User: A glutamate juts from a helix of a bacterial antibiotic biosynthesis monooxygenase, at the site modelled for this nanobody.

Target: MILRSWHGVVPSRLGDAFDLYFRKVVIDEIEDLPGNLGVFFRLETQGEFTHIFLITYWDCWASIRRFAGANAHMAVTYPDDLKYELISDPIVLHQECLTIQPWYGES

Starting nanobody: EVQLVESGGGLVQPGGSLRLSCAASGFTISDYHMAWYRQAPGKGRELVAGIIGRGRIYYADSVKGRFTISRDNAKNTLYLQMNSLRPEDTAVYYCAARPRGTSGFLYDFYYWGQGTLVTVSS

What surrounds that glutamate?

Model: Target Glu31 shares its helix with Asp28 and Asp32, beside a strand bearing Leu37 to Phe41. Numbering is sequential along each chain, with no antibody scheme. Every structure and binding effect here is computed, not measured.

User: Binder His33 in CDR1 hydrogen-bonds to target Glu31, and Ile52 in CDR2 grazes target Glu31 and Asp32. What does p.His33Tyr/p.Ile52Tyr do?

Model: It is predicted to weaken binding relative to the parent, the best design so far. Tyr33 keeps the hydrogen bond, while binder Arg54 loses its salt bridge to target Asp28 and binder Arg98 gains one to target Glu31. Neither mutation can be blamed alone.

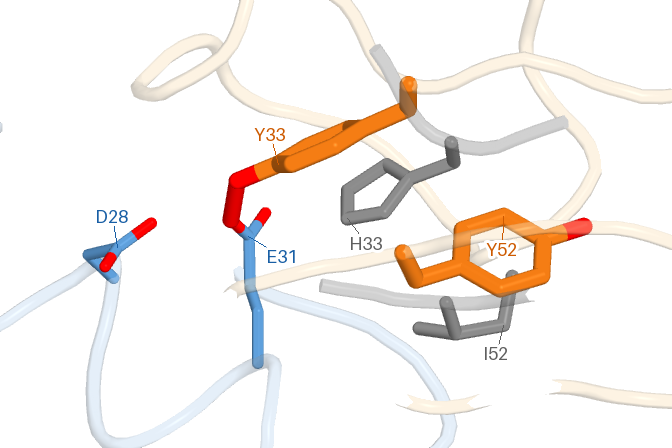
Mutations p.His33Tyr/p.Ile52Tyr, with old side chains gray, new ones orange, and target Asp28 and Glu31 blue. Throughout, dashed lines are the polar contacts of just the one model drawn; the description keeps to bonds found in a majority of the models.

User: In CDR3, Thr102 brushes target Glu31, Val39 and Phe41, while Leu106 rests against target Glu31 and Leu37. What about p.Thr102Pro/p.Leu106Tyr?

Model: Predicted binding weakens sharply, and the mutant cannot be placed reliably. Proline may distort the loop, but its effect is not isolated.

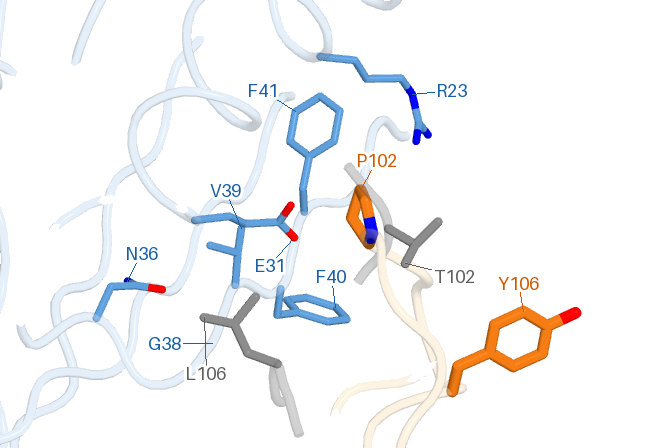
Mutations p.Thr102Pro/p.Leu106Tyr near target Glu31, Val39 and Phe41.

User: Binder Leu106 also bonds backbone to backbone with target Leu37. And p.Leu106Asn?

Model: Predicted binding is essentially unchanged. Asn106 keeps that bond and adds one to the backbone of target Asn36, perhaps offsetting lost packing.

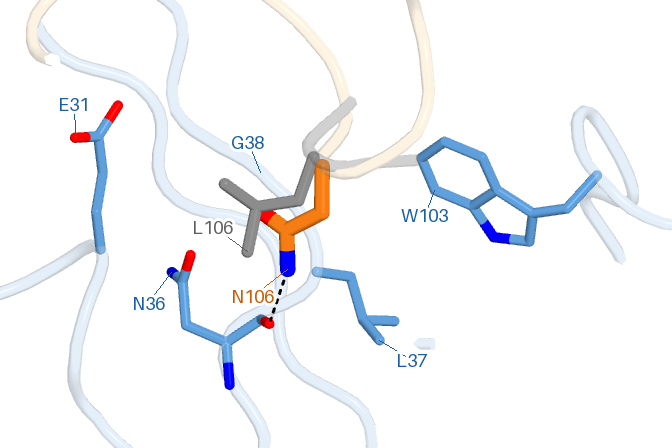
Mutation p.Leu106Asn beside target Glu31, Asn36 and Leu37.

User: How does p.His33Lys fare, replacing the histidine bonded to target Glu31?

Model: It is predicted to strengthen binding, and this mutant becomes the parent. Lys33 forms a salt bridge with Glu31, probably suiting the carboxylate because lysine is more reliably charged than histidine.

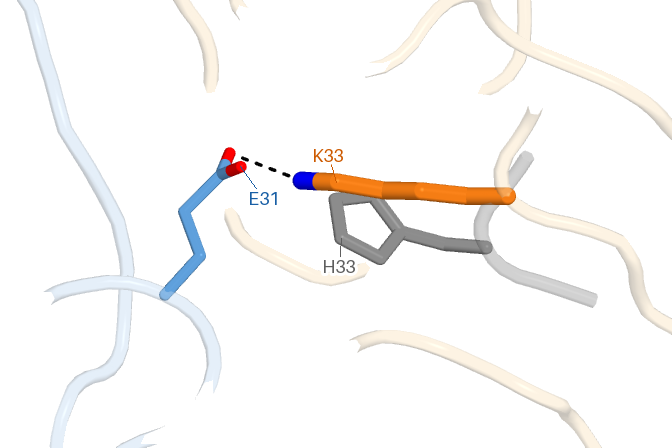
Mutation p.His33Lys facing target Glu31.

User: Binder Gly104 shares a backbone hydrogen bond with target Val39. What follows from p.Gly104Val?

Model: A large predicted weakening, with no dependable arrangement of the complex. Such a close approach to the strand may leave no room for a side chain.

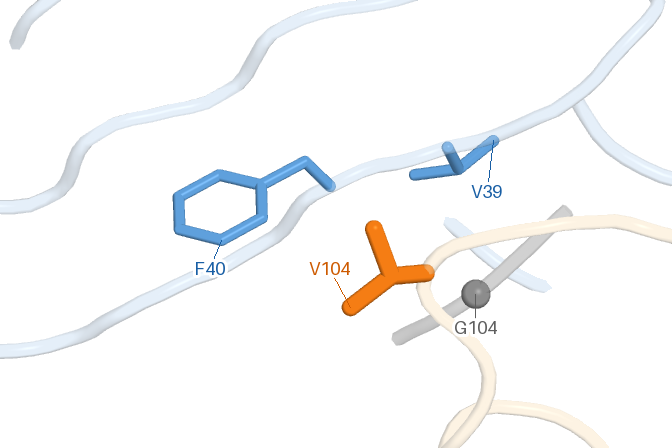
Mutation p.Gly104Val beside target Val39 and Phe40.

User: And p.Arg100Tyr, where the CDR3 arginine forms a salt bridge with target Asp28?

Model: Binding is predicted to stay level, so the parent stands. Tyr100 only skims target Asp28 and Glu31, while binder Lys33 and Gly101 gain contact with that glutamate, possibly compensating.

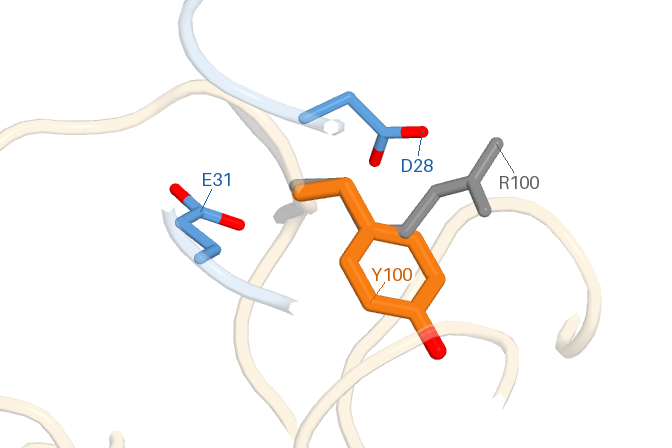
Mutation p.Arg100Tyr near target Asp28 and Glu31.

User: Arg56 in CDR2 hydrogen-bonds to the target backbone at Glu31, Leu33 and Asn36. What of p.Arg56Asn?

Model: It is predicted to weaken binding greatly. Asn56 no longer bonds to target Asn36, the nanobody shifts, and binder Leu106 loses its backbone bond to target Leu37. Arginine's reach seems to anchor the arrangement.

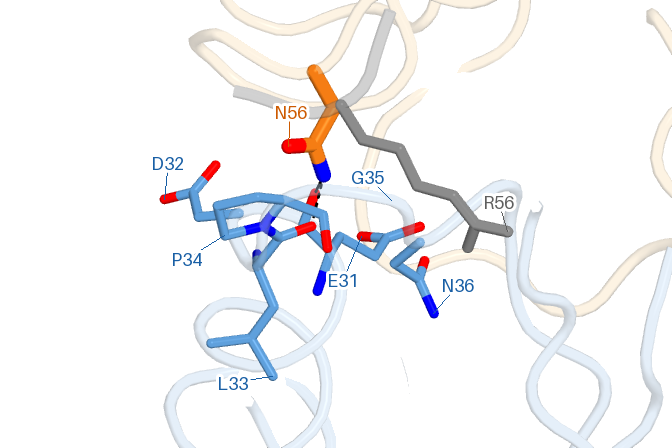
Mutation p.Arg56Asn near target Glu31 to Asn36, with the old binder laid onto the new pose.

User: Binder Arg54 pairs with target Asp28, and binder Thr102 lightly touches the helix and strand. What happens with p.Arg54Asn/p.Thr102Lys?

Model: Modelled binding falls steeply. With no trustworthy structure for this mutant, contacts cannot explain why.

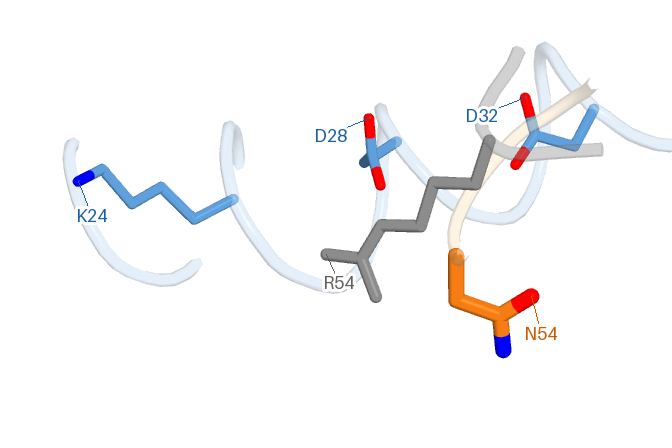
Mutation p.Arg54Asn near target Lys24, Asp28 and Asp32.

User: And p.Arg54Asn/p.Leu106Phe, changing that arginine along with the leucine against target Leu37?

Model: This pair is predicted to strengthen binding and is carried into the parent. Asn54 hydrogen-bonds to target Asp28, and Phe106 keeps both backbone bond and packing with target Leu37. The ring may fit better, though neither mutation earns sole credit. Since Asn54 is tolerated here, Lys102 is the likelier problem in the previous mutant.

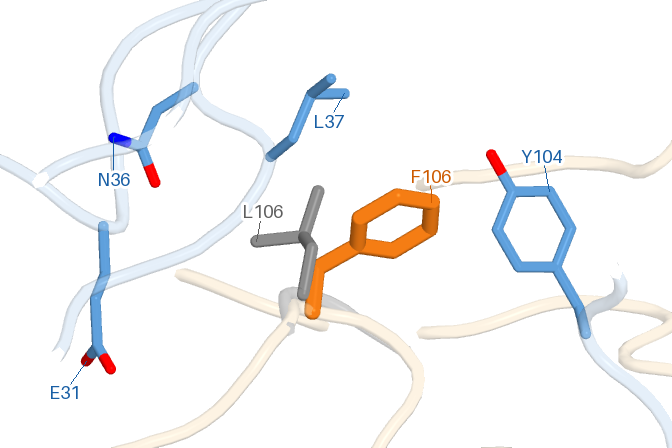
Mutation p.Leu106Phe beside target Asn36, Leu37 and Tyr104.

User: Binder Gly55 bonds through its backbone to target Asp32, and binder Arg100 still pairs with target Asp28. What about p.Gly55Ala/p.Arg100Leu?

Model: Much weaker binding is predicted, without a credible placement. Because tyrosine is tolerated at 100, suspicion falls on Ala55, which may strain CDR2.

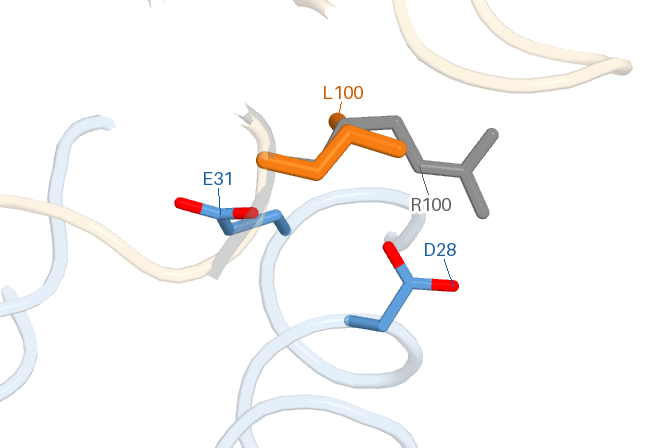
Mutation p.Arg100Leu near target Asp28 and Glu31, with the mutant laid onto the parent's pose.

User: How about p.Asn54Tyr/p.Gly104Phe, at the residues bonded to target Asp28 and Val39?

Model: It is predicted to weaken binding severely, leaving the pose uncertain. Crowding at 104 would fit the valine result, although Tyr54 may contribute.

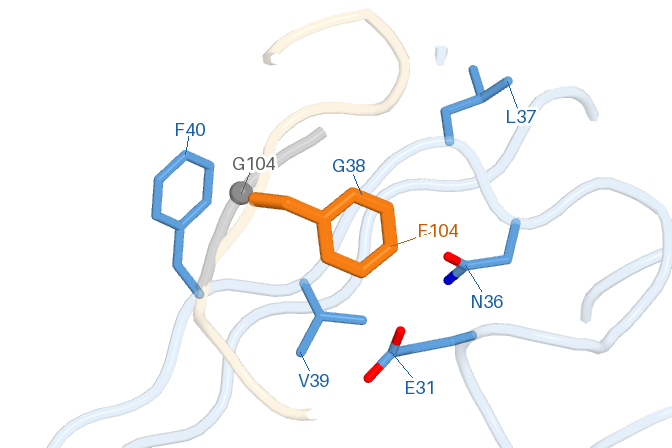
Mutation p.Gly104Phe beside target Gly38, Val39 and Phe40.

User: Arg98 in CDR3 makes a salt bridge with target Glu31 in this parent. What does p.Arg98Thr do?

Model: Predicted binding drops markedly. Thr98 makes no lasting target contact, and binder Lys33 loses its packing against the glutamate. Target Glu31 apparently favors having both cations nearby.

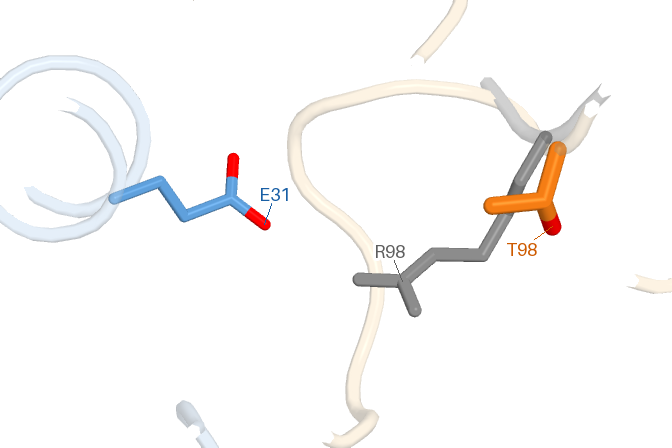
Mutation p.Arg98Thr near target Glu31.

User: The backbone of binder Gly101 bonds to target Arg23. And p.Gly101Arg?

Model: The prediction hardly moves, so glycine stays. Arg101 keeps the bond, lies along target Arg23 and Lys24, and forms a salt bridge with target Asp28. Repulsion from those positive neighbors may cancel the gain.

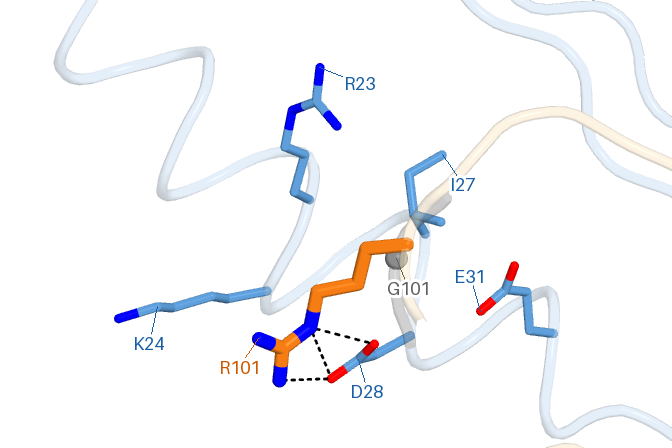
Mutation p.Gly101Arg near target Arg23, Lys24 and Asp28.

User: Binder Phe106 sits against target Leu37. What comes of p.Phe106Trp?

Model: It is predicted to weaken binding. Trp106 retains the same packing and backbone bond, so the contacts offer no clear explanation.

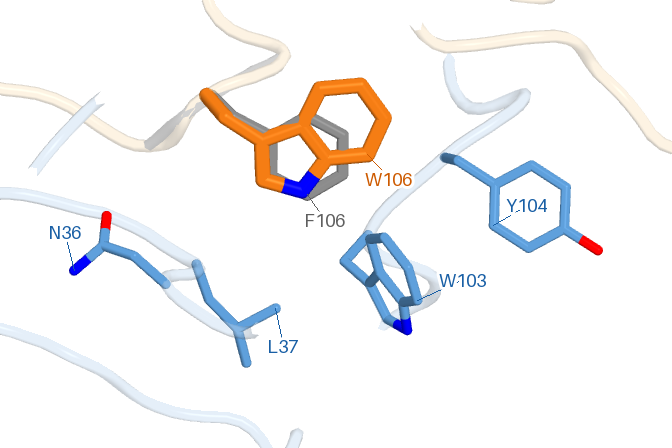
Mutation p.Phe106Trp beside target Leu37, Trp103 and Tyr104.

User: Binder Phe105 nestles against target Phe40 and Tyr57. What about p.Phe105Tyr?

Model: Expected binding becomes far weaker. Tyr105 touches the same rings, while binder Arg56 loses its backbone bond to target Asp32. Placing a hydroxyl in nonpolar surroundings may be costly, though the contacts don't establish that.

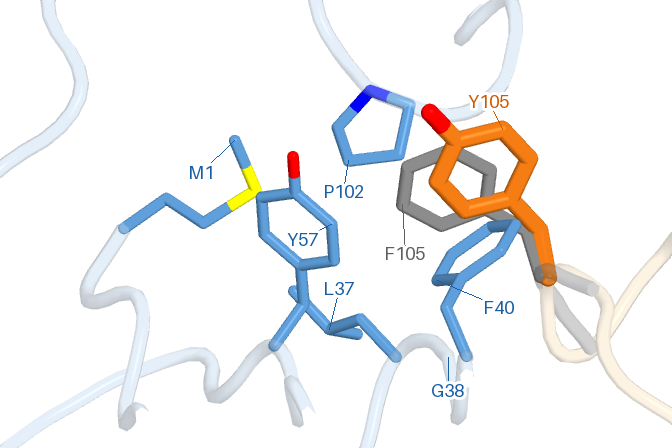
Mutation p.Phe105Tyr near target Met1, Phe40 and Tyr57.

User: And p.Lys33Phe, replacing the lysine paired with target Glu31?

Model: That is predicted to weaken binding drastically, and no reliable complex emerges. Unlike histidine, tyrosine or lysine, phenylalanine offers the carboxylate no side-chain hydrogen bond, a plausible cause.

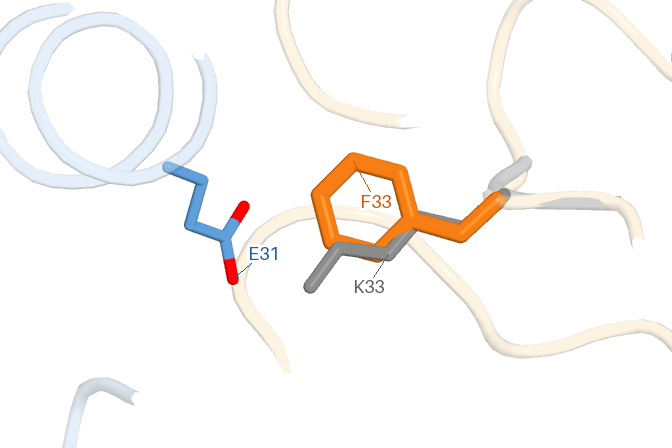
Mutation p.Lys33Phe facing target Glu31, with the mutant laid onto the parent's pose.

User: What does p.Phe106Val do, where the ring meets target Leu37?

Model: Weaker binding is predicted. Val106 preserves the backbone bond and still touches that leucine, but probably covers less surface.

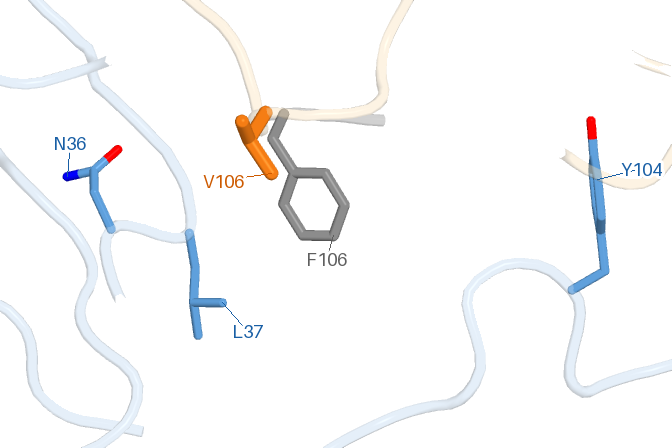
Mutation p.Phe106Val beside target Asn36, Leu37 and Tyr104.

User: Binder Arg56 grips the target backbone, and binder Arg100 pairs with target Asp28. How does p.Arg56Tyr/p.Arg100Lys fare?

Model: Predicted binding weakens greatly. Tyr56 lies against target Asp32, Leu33 and Pro34 without arginine's bonds to the target backbone, and Lys100 loses the salt bridge. The earlier single mutants point toward position 56 as the main cause.

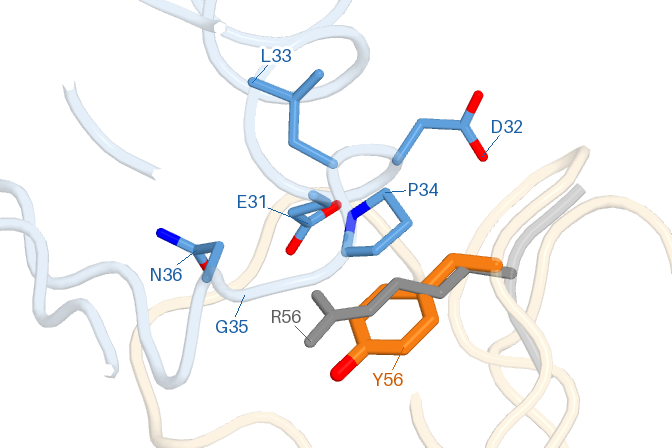
Mutation p.Arg56Tyr near target Glu31 to Asn36.

User: Which design is best overall?

Model: The mutant p.His33Lys/p.Arg54Asn/p.Leu106Phe, predicted to bind far more strongly than the start, with a confidently modelled interface.

Its sequence: EVQLVESGGGLVQPGGSLRLSCAASGFTISDYKMAWYRQAPGKGRELVAGIIGNGRIYYADSVKGRFTISRDNAKNTLYLQMNSLRPEDTAVYYCAARPRGTSGFFYDFYYWGQGTLVTVSS

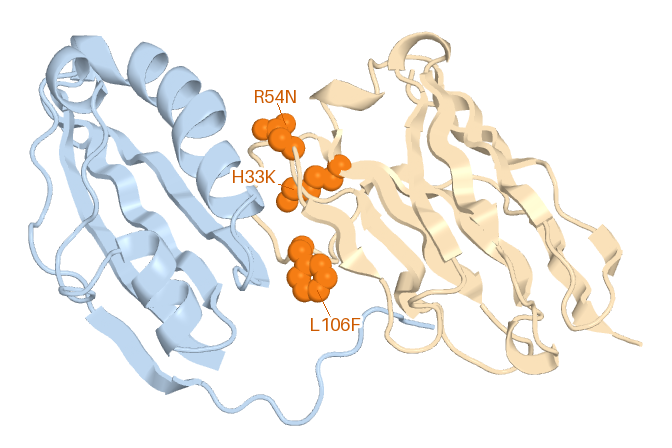
The final complex, target pale blue and binder pale orange, with side chains that differ from the start as orange spheres.

User: What does this target want from a binder?

Model: The predictions favor positive charge around target Glu31, from binder Lys33 and Arg98, and the long hydrogen-bond donor Arg56 reaching the target backbone where the helix ends.

Along the target strand, they favor backbone pairing through binder Gly104 and Phe106, with the nonpolar ring of binder Phe105 against target Phe40 and Tyr57. At binder position 106, phenylalanine does better than tryptophan or valine, and it works alongside a polar Asn54. Binder positions 100 and 101 accept tyrosine and arginine respectively, without gain.

The predictions argue against removing the cations at binder positions 33, 56 and 98, adding bulk at 104, or adding a hydroxyl at 105. Changes at binder Gly55 and Thr102 also look risky, though that evidence comes only from paired mutations.